# Nanobody variants against the Clp protease adapter ClpS

Target, the ATP-dependent Clp protease adapter protein ClpS from Phycisphaerales: MVTAAPRSKTDTRNRTKQPRLWHVILLDDDHHTYEYVIEMMMLVFAHSIERGFEIAETVDSEGRAICLTTHLELAELKREQMTSLGPDPRMEESAGPMTVLLEPADDGDDA

Starting binder, a 113-residue nanobody (VHH): QVQLQESGGGLVQAGGSLRLSCAASGNTSVLYEMGWYRQAPGKEREFVAAILRNGFIVYADSVKGRFTISRDNAKNTVYLQMNSLKPEDTAVYYCASIPRRYWGQGTQVTVSS

The predicted pose of the binder on its target:
């Protein structure tokens, strides 16, 4: 018999049909430079300069880019790290962080 | 409003060199970063080189070691020095702001074998 333990932060039933991986997605906006995106990719993801530029190009051309695909807990941490970078100091009109989404990975046949 | 104008294209033999210029005019204060792109017939436009506001430079792998991007801020002009040209470099070359909001009209580069 389970007695009144404080509520656990997890429900073990959450594993059924849960996405295995999540995309960490960076959305375009007009208030951040490529340099800001490249620095974010290097600081948060340890991506190379070249990879950071590729991601900035994808964000600019397609409106969004996948920065990392990983398990939900790490994806959530990465989103927090990305949003903690705040506004781009290179642009006066930048008032806050870029928008970051988490989406279930859709790279297999079950998508 | 910003206008970008490329110049310096032309016909050159393989192994030769060309220097492209991109002059910016108008409200250039909105230009933070600049780059070069190219498009060969029947192919998608592809990245060539970029120079960022802090002087940081990126090249496409296909041109590293052969092409050099530079900038003269006093003239609002970005340059692309193209050395050791190959027939595969044949394309219309475009200057663009970064983000890619403003584009020039392009300059043709043709490399003959």
């Amino acid at each position: 018999m389970v007695t009144a333990a404080p509520r656990s932060k997890t429900d073990t039933r959450n594993r059924t049909k849960q996405p295995r991986l999540w995309h960490v997605i960076l959305l375009d906006d007009d208030h951040h430079t490529y340099e800001y995106v490249i620095e974010m990719m290097m600081l948060v993801f340890a991506h190379s300069i070249e990879r950071g530029f590729e991601i900035a190009e994808t964000v600019d051309s397609e409106g969004r880019a996948i920065c990392l695909t990983t398990h939900l807990e790490l994806a959530e941490l990465k989103r927090e790290q990305m949003t903690s970078l705040g506004p781009d100091p290179r642009m006066e009109e930048s008032a806050g962080p870029m928008t970051v989404l988490l989406e279930p990975a859709d790279d297999g046949d079950d998508a | 409003q910003v206008q970008l104008q490329e110049s310096g294209g032309g016909l050159v033999q393989a192994g030769g060199s060309l220097r492209l210029s991109c002059a910016a005019s108008g409200n250039t204060s909105v230009l933070y970063e600049m780059g070069w792109y190219r498009q060969a017939p029947g192919k998608e436009r592809e990245f060539v080189a970029a120079i960022l506001r802090n002087g940081f430079i990126v090249y496409a792998d296909s041109v590293k070691g052969r092409f050099t991007i530079s900038r003269d801020n006093a003239k609002n002009t970005v340059y692309l020095q193209m050395n050791s040209l190959k027939p595969e470099d044949t394309a219309v070359y475009y200057c663009a702001s970064i983000p890619r909001r403003y584009w020039g009209q392009g300059t043709q580069v043709t490399v003959s074998s």

The site on ClpS is mostly helical. It combines aromatic and aliphatic residues (Tyr34, Ile38, Ile49, Phe53) with acidic ones (Glu35, Glu39, Glu50, Glu57, Asp60) and the loop residue Arg90. All structures and binding effects are computed predictions, not measurements. Numbering is sequential along each chain and follows no antibody scheme. Each variant is built on and compared with the working design, the best one up to that point.

## F56S/P99V

In the starting binder, Phe56 of CDR2 rests against target Ile49, and Pro99 of CDR3 against target Tyr34. The F56S/P99V mutations are predicted to compromise affinity. The variant cannot be placed reliably on the target and is dropped. Serine may offer too little nonpolar surface for Ile49, but its effect cannot be separated from that of the valine.

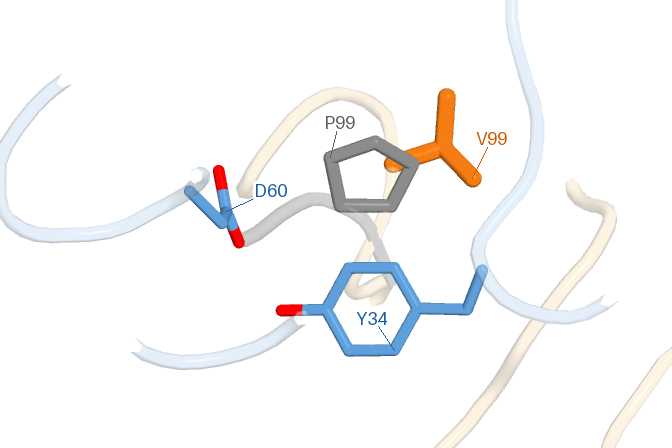
P99V, overlaid on the earlier design's pose near target Tyr34 and Asp60, with the old side chain gray, the new one orange and target residues blue. Throughout, dashed lines are the polar contacts of just the one model drawn; a bond that most other predictions lack is treated as absent in the text.

## E33N/R100V

Binder Glu33 in CDR1 contacts target Tyr34 and hydrogen-bonds to the backbone of Tyr34 and Glu35, close to the latter's negative charge. Binder Arg100 in CDR3 forms salt bridges with target Glu57 and Asp60 and touches Ser61. With E33N/R100V in place, the binder is expected to bind more loosely. No dependable binding geometry emerges, though losing a positive charge beside two carboxylates is a plausible cost.

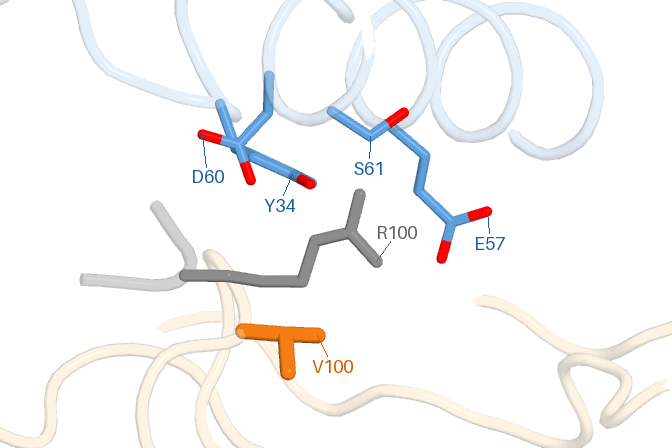
R100V with target Tyr34, Glu57, Asp60 and Ser61.

## P99D/R101K

Both mutations fall in CDR3, where Pro99 meets target Tyr34 and Arg101 only grazes target Asp30. The predicted effect on affinity is detrimental. The new contacts are uncertain. Lysine preserves the charge at 101, whereas aspartate brings a negative charge toward an already acidic surface, which may be unfavorable.

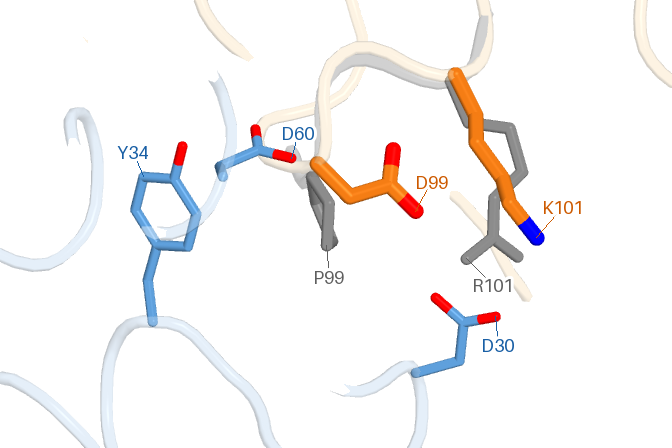
P99D/R101K, overlaid on the earlier design's pose, with target Asp30, Tyr34 and Asp60.

## E33K/I98V

This variant reverses the charge of binder Glu33, near target Glu35, and shortens Ile98 of CDR3, which lies against target Tyr34. When it comes to E33K/I98V, modelled binding gets worse. Charge complementarity would seem to favor the lysine, and without a trustworthy model of the complex, the contacts do not explain the loss.

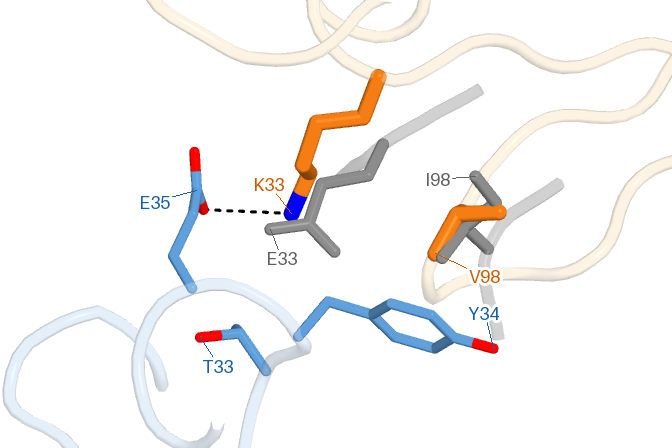
E33K/I98V with target Thr33, Tyr34 and Glu35.

## Y32K/P99G

Binder Tyr32 in CDR1 contacts target Met91, while binder Pro99 contacts target Tyr34. The Y32K/P99G mutations reduce predicted affinity. The variant has no well-defined position on the target. Two contacting rings are removed together, so neither change can be blamed individually.

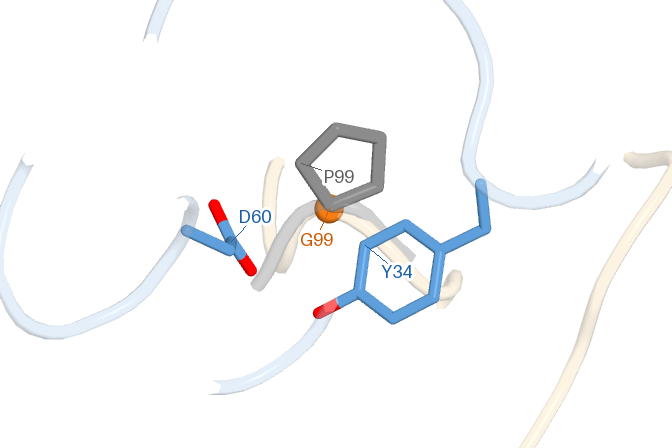
P99G with target Tyr34 and Asp60.

## N54Q/P99A

Asn54 in CDR2 hydrogen-bonds to target Glu35. Here it is lengthened by a methylene, and binder Pro99, beside target Tyr34, becomes alanine. Once N54Q/P99A is introduced, the binder is predicted to hold the target more loosely, and the starting sequence remains the working design. A longer amide might fit poorly against Glu35, but the complex is too uncertain to confirm this.

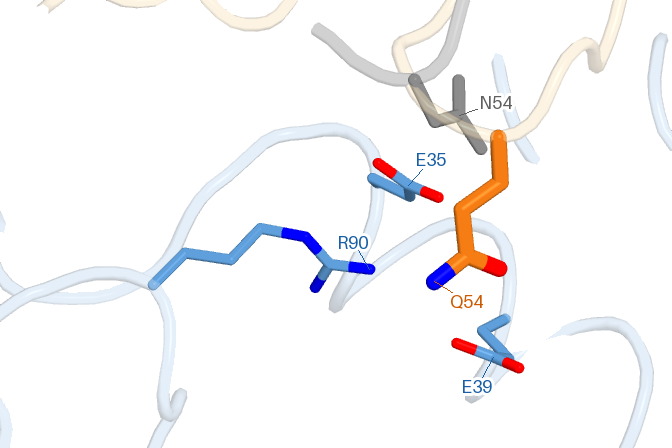
N54Q with target Glu35, Glu39 and Arg90.

## L31F/I98V

Leu31 in CDR1 has no persistent target contact, and binder Ile98 leans on target Tyr34. The computed effect of L31F/I98V on affinity is beneficial, and this variant becomes the working design. Val98 keeps the Tyr34 contact, Phe31 makes no lasting contact, and binder Arg100 loses a backbone hydrogen bond to target Asp60. These contacts do not account for the gain; an indirect effect on loop shape is possible.

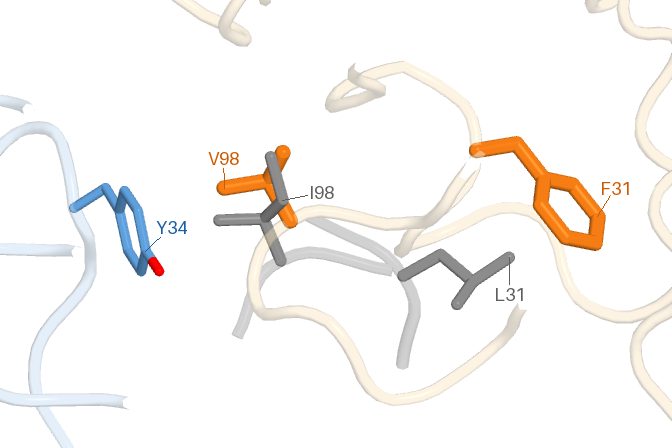
L31F/I98V with target Tyr34.

## R100W

In the working design, Arg100 lies against target Glu57 and forms a salt bridge with it. The R100W mutation is predicted to compromise affinity severely, leaving no reliable bound arrangement. This single change shows that the position matters, probably because a bulky, neutral indole cannot replace a flexible cation among acidic residues.

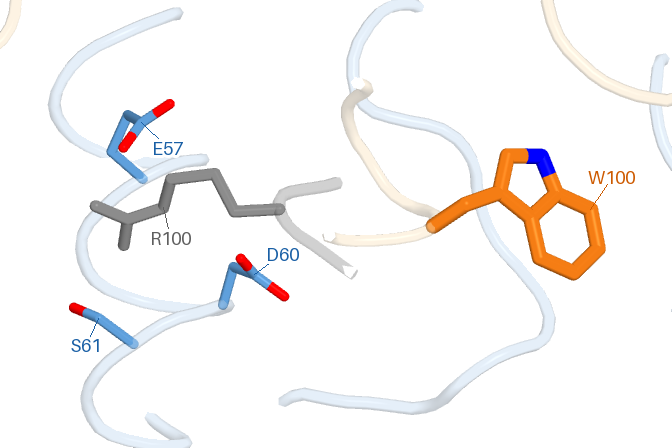
R100W, overlaid on the earlier design's pose, with target Glu57, Asp60 and Ser61.

## E33Y/N54H

Binder Glu33 sits near the like charge of target Glu35, which binder Asn54 touches. With E33Y/N54H in place, the binder is expected to bind less tightly. Its contacts cannot be assigned. Removing the repulsion is not sufficient here, perhaps because two rings crowd the space around Glu35.

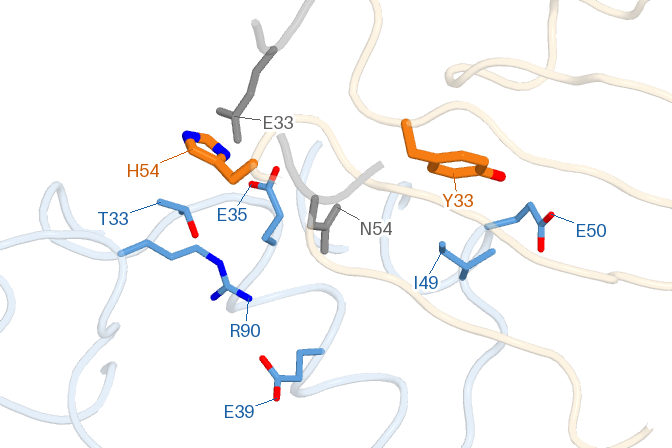
E33Y/N54H with target residues including Thr33, Glu35, Glu39 and Arg90.

## L52W/F56Y

In CDR2, Leu52 contacts target Glu35 and Phe53, and Phe56 covers target Ile38 and Ile49. For L52W/F56Y, predicted binding gets much worse. The model finds no convincing placement. Tryptophan may be too large to fit against the helices, and tyrosine may push a hydroxyl into a nonpolar patch.

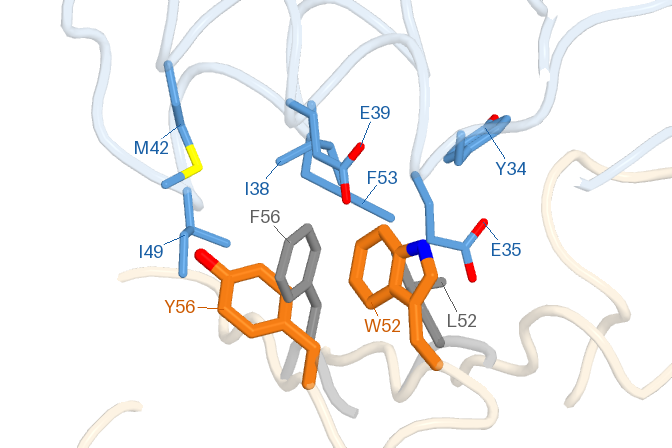
L52W/F56Y, overlaid on the earlier design's pose, with target residues including Glu35, Ile38, Ile49 and Phe53.

## Y59S

Tyr59 in CDR2 makes only marginal contact with target Glu50. The Y59S mutation lowers predicted affinity, and the binding mode becomes uncertain. So slight a contact hardly explains the loss. The ring may instead support the nanobody's own structure near CDR2.

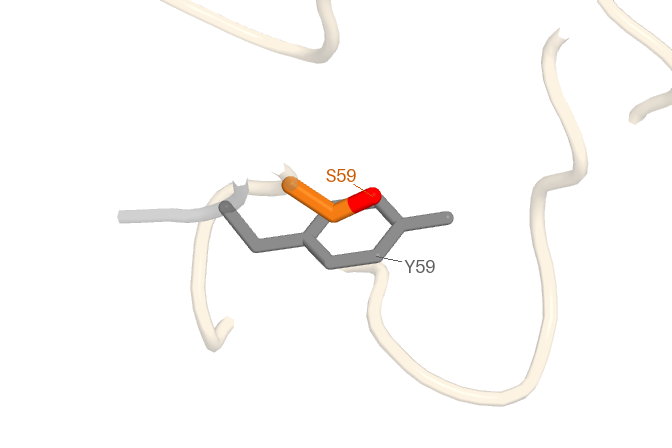
Y59S, with no target residue close enough to be drawn.

## N54S/F56M

Binder Asn54 touches target Glu35, and binder Phe56 lies over target Ile38 and Ile49. Once N54S/F56M is introduced, the binder is predicted to bind far more tightly, and both mutations are carried forward.

Ser54 hydrogen-bonds to Glu35 through both side-chain and backbone interactions, while Met56 retains contact with both isoleucines. Binder Leu52 loses its contact with target Phe53, and binder Arg53 its backbone hydrogen bond to Glu35. A compact hydroxyl likely suits the carboxylate, and flexible methionine may conform to the aliphatic patch better than a rigid ring. Either mutation, or both, could supply the gain.

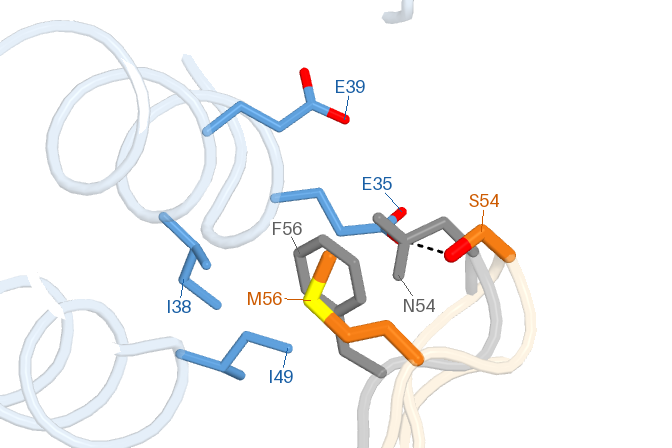
N54S/F56M with target Glu35, Ile38, Glu39 and Ile49.

## V98W/P99F

Binder Val98 and Pro99 both sit against target Tyr34, and both become large aromatics. The predicted effect on affinity is strongly detrimental. No credible complex results, which suggests that the space beside Tyr34 cannot take this much added bulk.

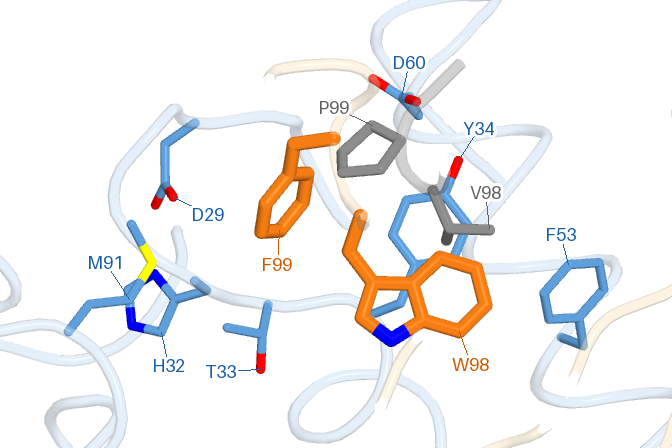
V98W/P99F with target residues including Tyr34, Phe53, Asp60 and Met91.

## Y32R/E33K

In the working design, Tyr32 has no stable target contact, and Glu33 remains close to target Glu35. When it comes to Y32R/E33K, modelled binding gets better, and the pair joins the working design.

Lys33 rests against target Tyr34, while Arg32 finds no steady partner. Binder Phe47, Leu52 and Ser54 gain contacts with target Glu50, Phe53 and Glu35, respectively. Binder Tyr37 loses its hold on target Glu57, and binder Lys64 on Glu50. Relief of repulsion and added positive charge plausibly help. However, E33K also appears in the unfavorable E33K/I98V variant, so any benefit from it seems to depend on the surrounding sequence.

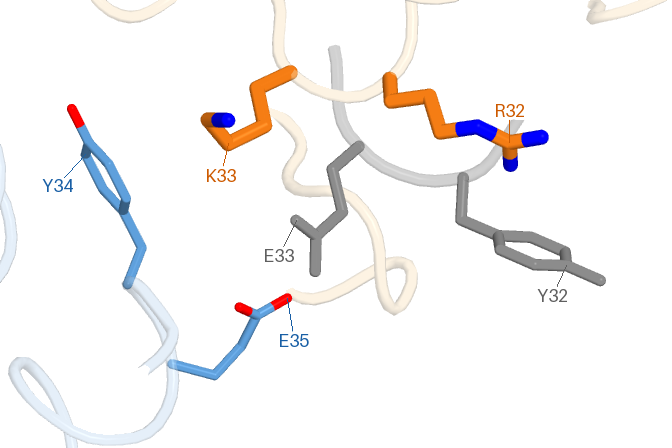
Y32R/E33K with target Tyr34 and Glu35.

## P99G

Binder Pro99 now lies against target Asp60. The P99G mutation boosts predicted affinity and is retained. Gly99 only brushes target Tyr34, Glu57 and Asp60, but binder Tyr37 recovers its hydrogen bond to Glu57. Binder Arg100 gives up its packing and backbone hydrogen bond with Glu57, and binder Leu52 its contact with target Phe53.

Glycine may let CDR3 settle into a conformation that proline forbids. The earlier loss with Y32K/P99G could therefore reflect Y32K or the different background.

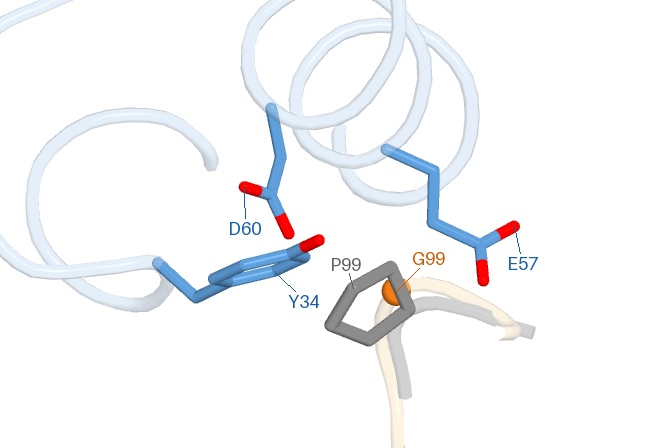
P99G with target Tyr34, Glu57 and Asp60.

## R53E

Arg53 in CDR2 makes a backbone hydrogen bond to target Glu35. With R53E in place, the binder is expected to bind about as before, and the working design keeps arginine. Glu53 makes the same bond, which probably explains why even a charge reversal is tolerated: the interaction appears independent of the side chain.

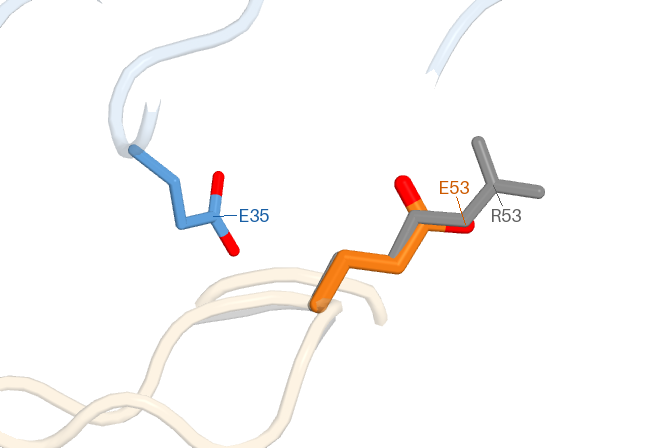
R53E with target Glu35.

## The final design and what ClpS favors

The best design carries L31F/Y32R/E33K/N54S/F56M/I98V/P99G. It is predicted to bind far better than the starting nanobody, and its interface is modelled with confidence.

Final sequence: QVQLQESGGGLVQAGGSLRLSCAASGNTSVFRKMGWYRQAPGKEREFVAAILRSGMIVYADSVKGRFTISRDNAKNTVYLQMNSLKPEDTAVYYCASVGRRYWGQGTQVTVSS

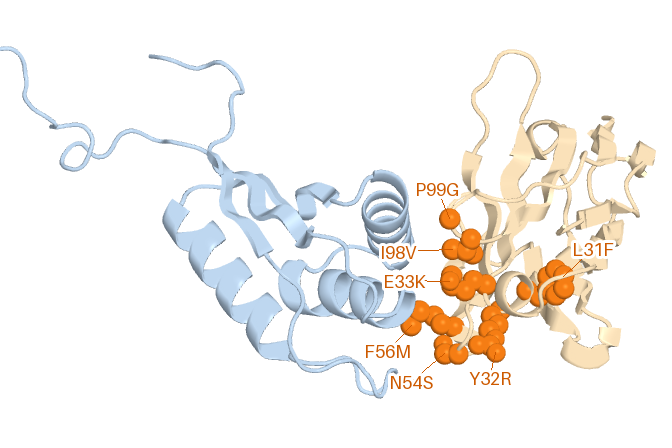
The whole final complex, with the target pale blue, the binder pale orange and side chains that differ from the start as orange spheres.

The predictions favor a binder that covers the target's nonpolar residues without excess bulk. Binder Phe47, Ala50, Val58 and Val98 surround target Phe53, and Val58 also reaches target Ile49. Binder Met56 lies across target Glu35, Ile38 and Glu39, while binder Val98 and Lys33 meet target Tyr34. Moderate, nonpolar side chains suit binder positions 52, 56 and 98, and glycine is preferred to proline at 99 in the final background.

For the target's acidic residues, the predictions favor hydrogen-bond donors and positive charges. Target Glu35 is held by the small, polar Ser54 and a backbone bond from binder position 53, which accepts either arginine or glutamate. Target Glu57 pairs with binder Tyr37 and Arg100, and target Asp60 with binder Arg101. Charge matching is incomplete, since binder Asp61 makes a backbone hydrogen bond to target Glu50 despite their like charges.

The clearest changes to avoid are replacing binder Arg100 with a hydrophobic residue and trimming Tyr59 to serine. Paired aromatic substitutions at binder positions 33 and 54, 52 and 56, or 98 and 99 are also predicted to weaken binding. Other losses from paired mutations call for caution, because E33K, I98V and P99G each appear in an unfavorable variant and in the final design.